Designing a minibinder against an archaeal chromate reductase

A phenylalanine sits almost at the C-terminus of our target, a greasy ring among acidic neighbours. The protein is a Class I chromate reductase, an archaeal flavoprotein, and the site brings its C-terminal helical region together with its N-terminal segment.

Target sequence: MENSDIVILGICGSLRKDSYNRVILNAAAESGVEGVKFKFADIGDLPLYNQDLDNNLPEPVKRLKHDIESADALLIVTPEYNRSVPGPLKNAIDWASRPYGKNSFDEKPVAVLGATVGRFVGTALVQYHLRGILAFMNAHLMENPQMFITEVGEKVKDGKLVDEETKEGIKKVVDSLKKWAIRIAIEEDDASEFGL

The starting binder is a helical protein of 81 residues: MSYEGLTPAELFFHFIRAVRQALKSKKPEEAIEDLREIARAGGSAEAYRRFLRKQREKHPDMRDFLDEALRIVDEEERRRR

The two are predicted to dock like this:
Amino acid sequence: MENSDIVILGICGSLRKDSYNRVILNAAAESGVEGVKFKFADIGDLPLYNQDLDNNLPEPVKRLKHDIESADALLIVTPEYNRSVPGPLKNAIDWASRPYGKNSFDEKPVAVLGATVGRFVGTALVQYHLRGILAFMNAHLMENPQMFITEVGEKVKDGKLVDEETKEGIKKVVDSLKKWAIRIAIEEDDASEFGL
Amino acid sequence: MSYEGLTPAELFFHFIRAVRQALKSKKPEEAIEDLREIARAGGSAEAYRRFLRKQREKHPDMRDFLDEALRIVDEEERRRR
């Protein structure tokens, strides 16, 4: 694997095997942005967060924290359950924020996406909830572009995203996340020198 | 490892990442060749030096590595002239 790639860790908020949000995450990984490599986090084997274990982290938690900390940026692609963050995703966030002083999201560039089958919302509410959560954790959420994918069932065929406008939008998100990660890593004075 | 064709910002990103990984792991020898290849490929030698000097102030225990990295930047800048 090339050291010259920027590593984006993809996290899907759904455990469902045939989730449309997994299809969207895979489309991001296949978007063709040069100099980007995707890795994927698994959150399905995490126990429920328990503060009694802060000083004896379960092995899947150690894996998740390592994956987050070693990545240059995160892309979270999530459904919206009950206008909010799915339980498994919130559980992963809770684990990765601990123990106190060891928050894996600290200074991490992050983008969020999501897709719904309905005509409205496009996971907008979960994305705004995550904005508050990630800001508290001192992550660097990419504010633009924002993307809210609606009617995703009509945009997927045979488990693959086929809608070209959605593909181009996802590619812009990935390209922008790459640039965001570069900007965050470079101090403000040096970033202005490079036109970022 | 090919850093050829990367923009100055992309080169600086990889320079920063290689230095930070070396500082975290305390294994500077693993970063030296990457730093040389990045500096050889181009980018701003002044940006690399500014970053390295800041890191040198923050990490006095790693001064020998950071001074070697500064020498590499100077060497590759002279080569490109």

All structures and binding effects here come from computation, and none is an experimental finding. At the start, binder helix 1 lies across target Ile6, Ile182, Ile186 and Phe194, while helix 3 offers positive charges to nearby target carboxylates. Each round mutates the binder, beginning from the running best.

Round 1. Q21R changes a helix 1 glutamine that has no steady contact with the target. Engineered into the starting design, the mutation is predicted to tighten binding, and it is carried forward. Arg21 only grazes target Ser70, which hardly explains the gain, though added positive charge may suit this acidic surface.

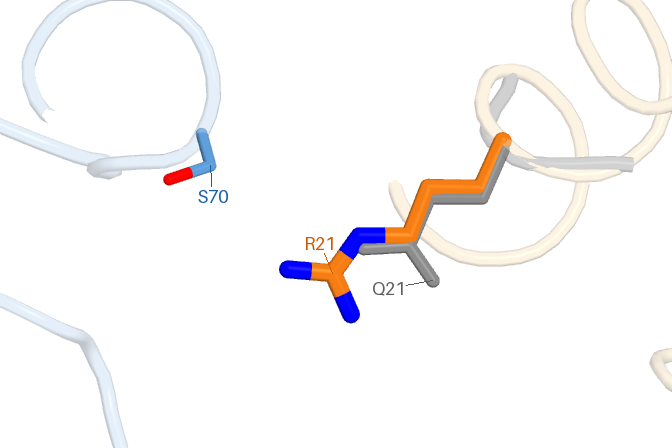
Q21R beside target Ser70, with the old side chain gray, the new one orange and target residues blue. Dashes in these pictures mark polar contacts in a single prediction; some don't hold up in repeat predictions, and the text doesn't count them.

Round 2. P8T/A9F/H14N alters helix 1, where Pro8 and Ala9 rest on target Phe194, and His14 lies against target Ser4 and Asp5 and hydrogen-bonds to the backbone of Asn3 and Ser4. With these mutations, the complex is expected to form far less readily, so we discard them. No reliable binding geometry emerges. Phe9 may crowd its site, or Asn14 may cover too little of the target.

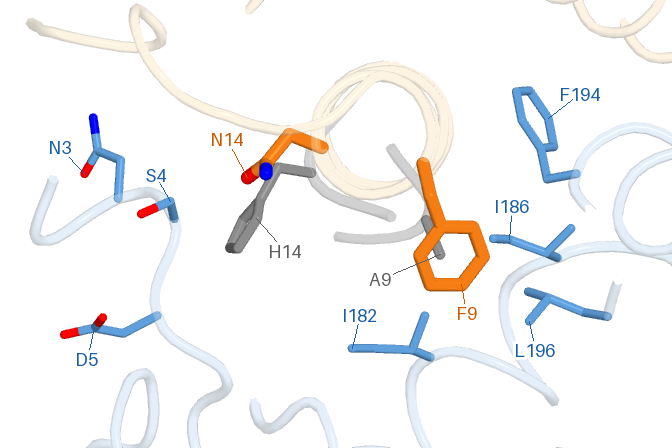
A9F and H14N with target Asn3 to Asp5, Ile182, Ile186 and Phe194.

Round 3. L6F/P8E/A9K/R21A replaces the same pair on target Phe194, along with loop residue Leu6 and Arg21, which brush target Ser4 and Ser70 respectively. Introduced into the running best, the set produces a large predicted loss in binding and is rejected. The model cannot place this binder with confidence. Putting charges against a hydrophobic patch is one plausible cause.

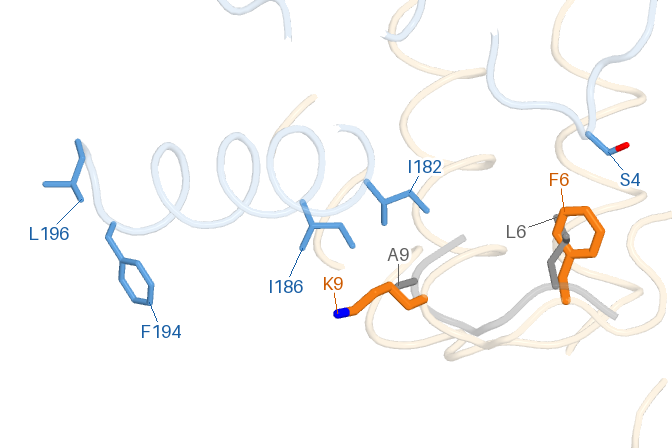
A9K and L6F with target Ser4, Ile182, Ile186 and Phe194.

Round 4. S2A changes a loop residue whose backbone hydrogen-bonds to target Ser4. The variant shows no real gain or loss in modelled binding, so Ser2 stays. Ala2 makes the same bond, as we might expect of a contact that does not use the side chain.

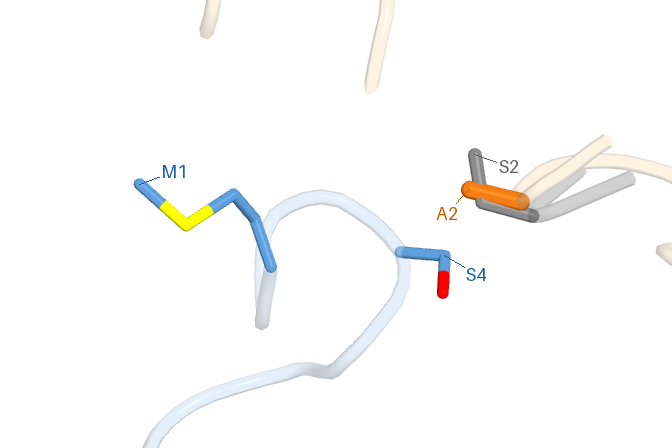
S2A with target Met1 and Ser4.

Round 5. S2M/Y3Q/E10P/S44A involves Ser2 again, Tyr3 on target Asn3 and Ser4, Glu10 in a salt bridge with target Lys178, and loop residue Ser44, which hydrogen-bonds to target Glu193 and touches Phe194. Of the two designs, the running best is predicted to bind far better, and it stays. The variant has no dependable docked structure. Pro10 is a suspect, since it removes a charge and may disturb helix 1.

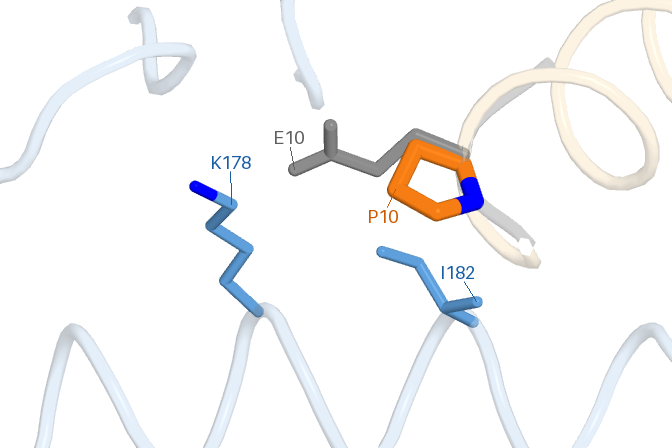
E10P with target Lys178 and Ile182.

Round 6. F12E/H14F/I16V/K54R replaces Phe12, which lies on target Ile186, Asp190 and Phe194; His14, at the target's N-terminal segment; Ile16, on target Ile186; and helix 3's Lys54, paired with target Glu187 and Asp189. Together the mutations are predicted to tighten binding, giving a new running best. Phe14 spreads over target Asn3 through Ile6, and Arg54 pairs with target Asp189 and Asp190. Glu12 retains only Ile186 of its partners, and Val16 skims target Ala185. Binder Arg20, Phe51 and Gln55 gain contacts, while Pro8 and Ala9 leave target Phe194 and Ser44 loses its hydrogen bond. Broader packing and new polar contacts may outweigh the losses, but no single mutation can take the credit.

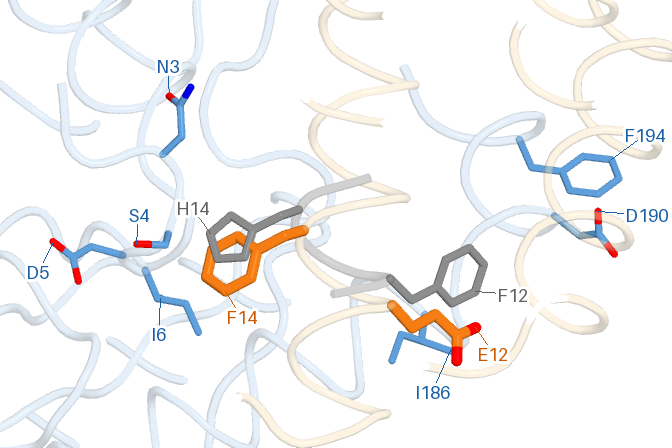
H14F and F12E with target Asn3 to Ile6, Ile186, Asp190 and Phe194.

Round 7. A9V/E12L/F13L/R20G stays within helix 1. Ala9 just reaches target Ile182 and Ile186, Glu12 rests on Ile186, and Phe13 nestles among target Ile6, Asp72, Ala181, Ile182 and Ala185. Arg20 bonds to the backbone of target Ala185 and pairs with Asp189. If the binder takes these mutations, the complex is expected to form much less readily, so they are dropped. No trustworthy arrangement is found. Leucine may underfill the Phe13 pocket, and glycine both removes the arginine's contacts and tends to weaken helices.

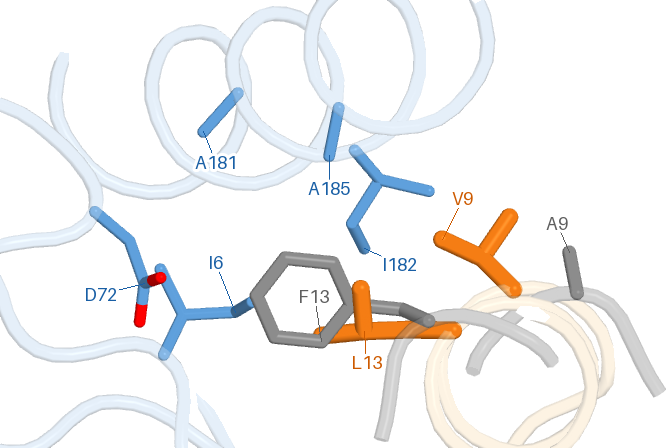
F13L and A9V with target Ile6, Asp72, Ala181, Ile182 and Ala185.

Round 8. Y3T replaces the loop tyrosine that lies on target Asn3 and Ser4 and hydrogen-bonds to the Asn3 backbone. It produces a loss in computed binding and is not kept. Thr3 makes no lasting contact, probably for lack of reach. Binder Met1 now leans on target Ser4, but Phe51 and Arg54 lose their contacts with target Asp189.

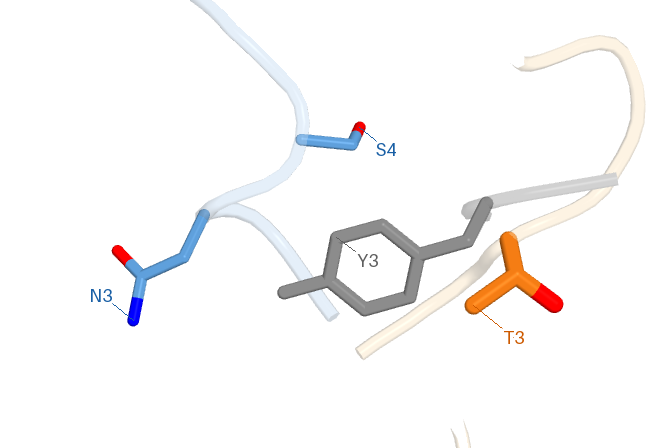
Y3T with target Asn3 and Ser4.

Round 9. R50K changes a helix 3 arginine that currently has no steady target partner. The variant is predicted to bind about equally well, so Arg50 remains. Lys50 and Arg54 both pair with target Glu193, but Arg54 gives up Asp189. Trading salt bridges on an exposed surface apparently earns little.

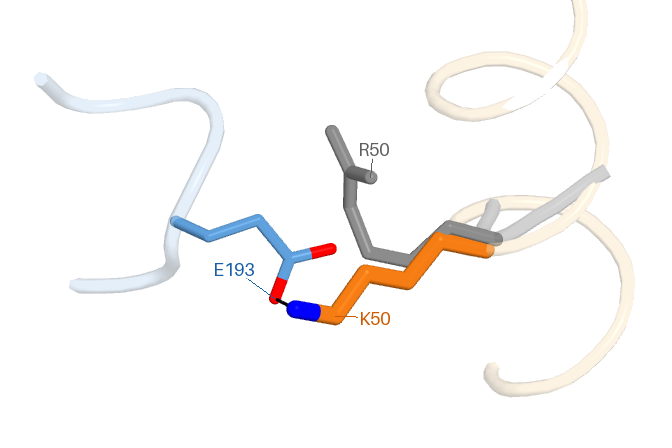
R50K with target Glu193.

Round 10. Y3A/F13Y/R20N/K58G alters Tyr3 at the target's N-terminus, Phe13 in its pocket, Arg20 at target Ala185 and Asp189, and helix 3's Lys58, also paired with Asp189. The better predicted binder is the running best, by a wide margin, and we keep it. The variant's position on the target is unresolved. Round 8 makes losing Tyr3 a likely contributor, and a hydroxyl on residue 13 may fit poorly in a largely nonpolar pocket.

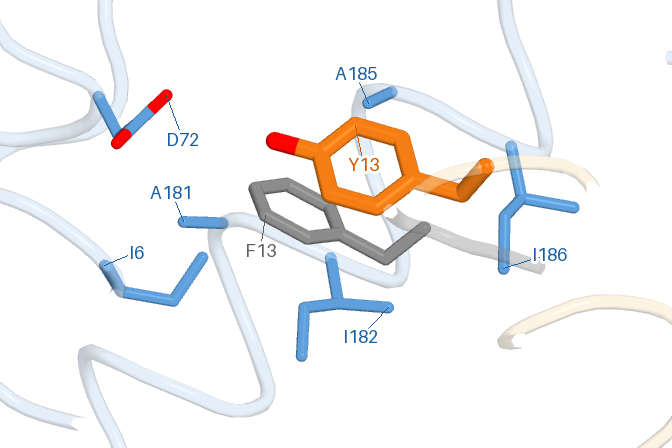
F13Y with target Ile6, Asp72, Ala181, Ile182, Ala185 and Ile186.

Round 11. S2N/R20K/R54Y changes Ser2, now just brushing target Ser4; Arg20, at target Ala185 and Asp189; and Arg54, paired with target Asp189 and Asp190. Engineered into the running best, the mutations loosen modelled binding and are discarded. The binder shifts, and Asn2 adds nothing. Lys20 keeps the salt bridge but loses the backbone bond, while Tyr54 merely rests on target Ser192. Binder Phe14 leaves target Asn3, and Gln55 leaves Asp189. Arginine's combination of charge and several hydrogen-bond donors may be what is missed.

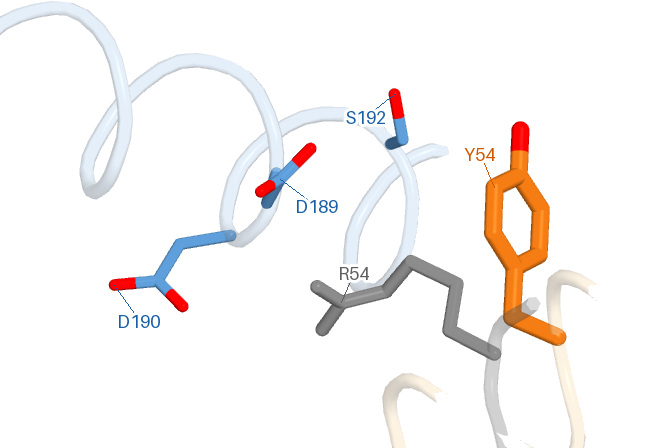
R54Y with target Asp189, Asp190 and Ser192.

Round 12. M1I/F13L/Q55L replaces Met1, which grazes target Glu2 and Ser4, the pocket residue Phe13, and helix 3's Gln55, hydrogen-bonded to target Asp189. The complex is expected to form far less readily, and the variant is set aside. Its docking is uncertain. F13L, shared with round 7, is a suspect, although Leu55 also cannot hydrogen-bond to a carboxylate.

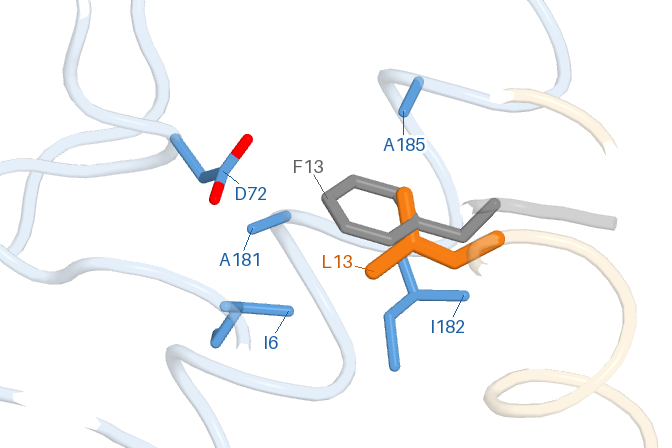
F13L with target Ile6, Asp72, Ala181, Ile182 and Ala185.

Round 13. Y3G/E10Y/F14T/R54Q changes Tyr3 and Phe14, both on the target's N-terminal segment, as well as Glu10, paired with target Lys178, and Arg54, paired with target Asp189 and Asp190. The set produces a steep predicted loss in binding and is rejected. No convincing complex is modelled, perhaps because aromatic packing and charge pairing are stripped away together.

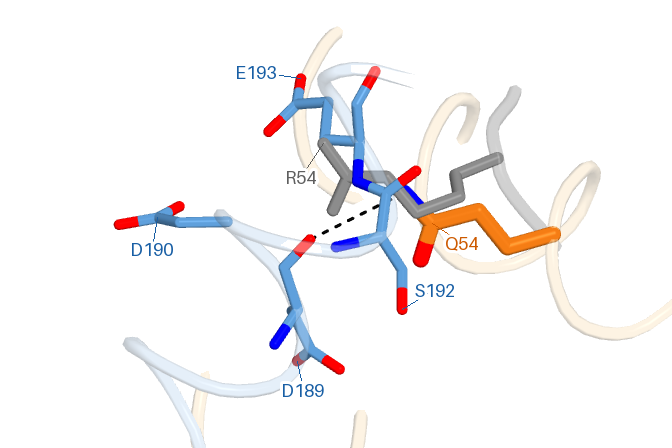
R54Q with target Asp189, Asp190, Ser192 and Glu193.

Round 14. A9L/E12F/R50K changes Ala9, in light contact with target Ile182 and Ile186; Glu12, on target Ile186; and the unpartnered Arg50. This variant is a keeper, predicted to bind better, and becomes the running best. Leu9 packs against target Ile182, Ile186 and Phe194, the restored Phe12 regains target Asp190 and Phe194, and Lys50 bonds to the backbone of target Asp189. Binder Ala47 also meets Phe194, and Arg20 pairs with target Glu187, though Phe51 and Gln55 leave Asp189. Since R50K alone was neutral in round 9, better hydrophobic cover is the likelier explanation.

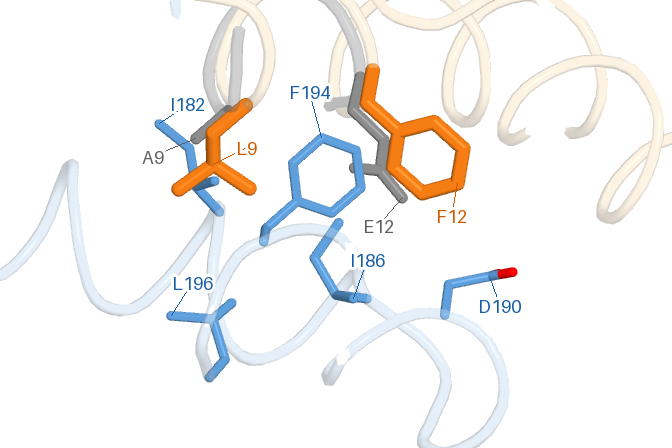
A9L and E12F with target Ile182, Ile186, Asp190, Phe194 and Leu196.

Round 15. F14Y/R17T/K24Y/K50N alters Phe14, on target Asn3 through Ile6; Lys24, barely reaching target Glu69; Lys50, at the target's Asp189 backbone; and Arg17, which pairs with target Asp72 and bonds to the backbone of Asn3 and Asp5. Of the two designs, the running best is much the stronger predicted binder and is retained. The variant cannot be placed reliably. Threonine, short and uncharged, probably cannot reproduce the Arg17 network.

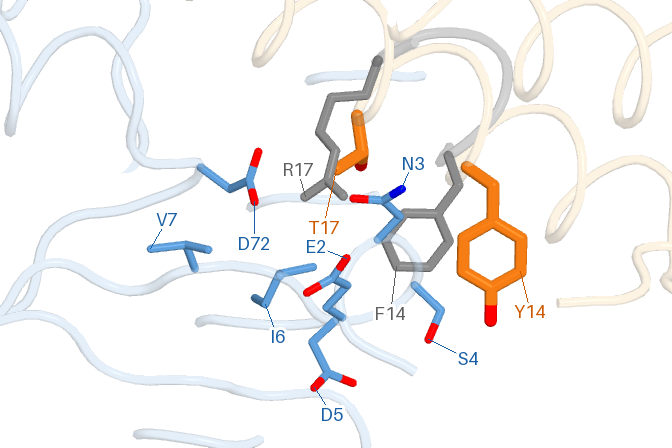
R17T and F14Y with target Glu2 to Val7 and Asp72.

Round 16. L9I/E10D/R20Q/D34E replaces Leu9 on the hydrophobic patch, Glu10 at target Lys178, Arg20 at target Ala185 and Glu187, and helix 2's Asp34, against target Asn3. The mutations are predicted to loosen binding greatly and are dropped. Ile9 keeps the patch and adds target Leu196, and Glu34 still touches Asn3. However, Asp10 loses the salt bridge, Gln20 has no steady partner, and Arg54 stops packing on target Asp189. The lost polar contacts seem the likeliest cause, showing how much a small change in reach or charge might cost.

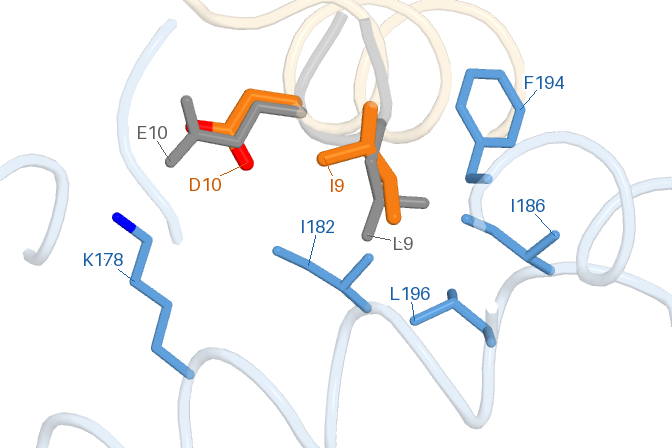
L9I and E10D with target Lys178, Ile182, Ile186, Phe194 and Leu196.

Round 17. M1L/F13M/K50H/Q55K changes binder Met1, which skims the target's Met1 and Ser4; Phe13, in its pocket; Lys50, bonded to the target's Asp189 backbone; and Gln55, now hydrogen-bonded to target Glu187. With these mutations, the complex is expected to form far less readily, so they are not kept. No credible binding mode emerges. Flexible methionine may be a poor substitute for a flat ring, but the other changes could contribute.

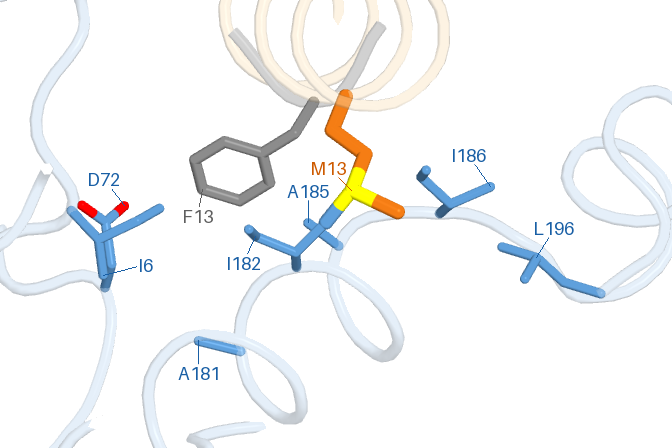
F13M with target Ile6, Asp72, Ala181, Ile182, Ala185, Ile186 and Leu196.

The overall best is the round 14 design. It carries A9L/H14F/I16V/Q21R/R50K/K54R relative to the start, has a confidently modelled interface, and is predicted to bind far better than the starting design.

Final sequence: MSYEGLTPLELFFFFVRAVRRALKSKKPEEAIEDLREIARAGGSAEAYRKFLRRQREKHPDMRDFLDEALRIVDEEERRRR

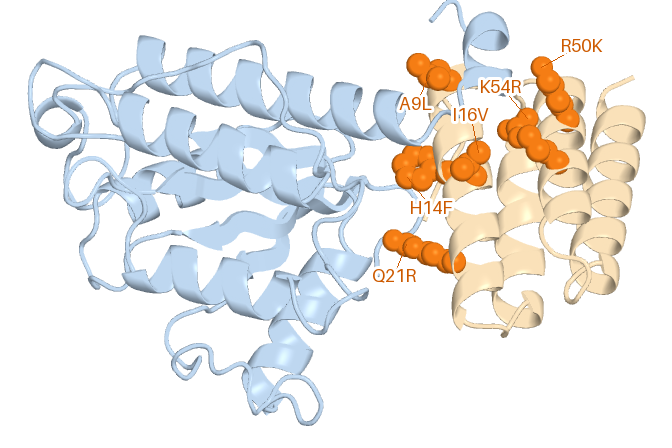
The final complex, with the target pale blue, the binder pale orange and side chains that differ from the start as orange spheres.

What does this target want? The predictions favor a hydrophobic face on binder helix 1, with Leu9 and Phe12 covering target Ile186 and Phe194, and Phe13 seated among target Ile6, Ile182 and Ala185. They favor aromatic binder residues, Tyr3 and Phe14, along the target's N-terminal segment. Around this core they favor long charged side chains: binder Glu10 for target Lys178, Arg17 for target Asp72 and the nearby backbone, and Arg20, Arg54 and Lys58 for the acidic stretch from target Glu187 to Asp190.

The predictions argue against shrinking Tyr3 and, less directly, against replacing Phe13, shortening or neutralizing those charged residues, or putting proline or glycine within the contacting helices. Only the Tyr3 warning rests on a single mutation; the rest are inferred from combinations. Binder positions 2 and 50 appear to tolerate conservative change.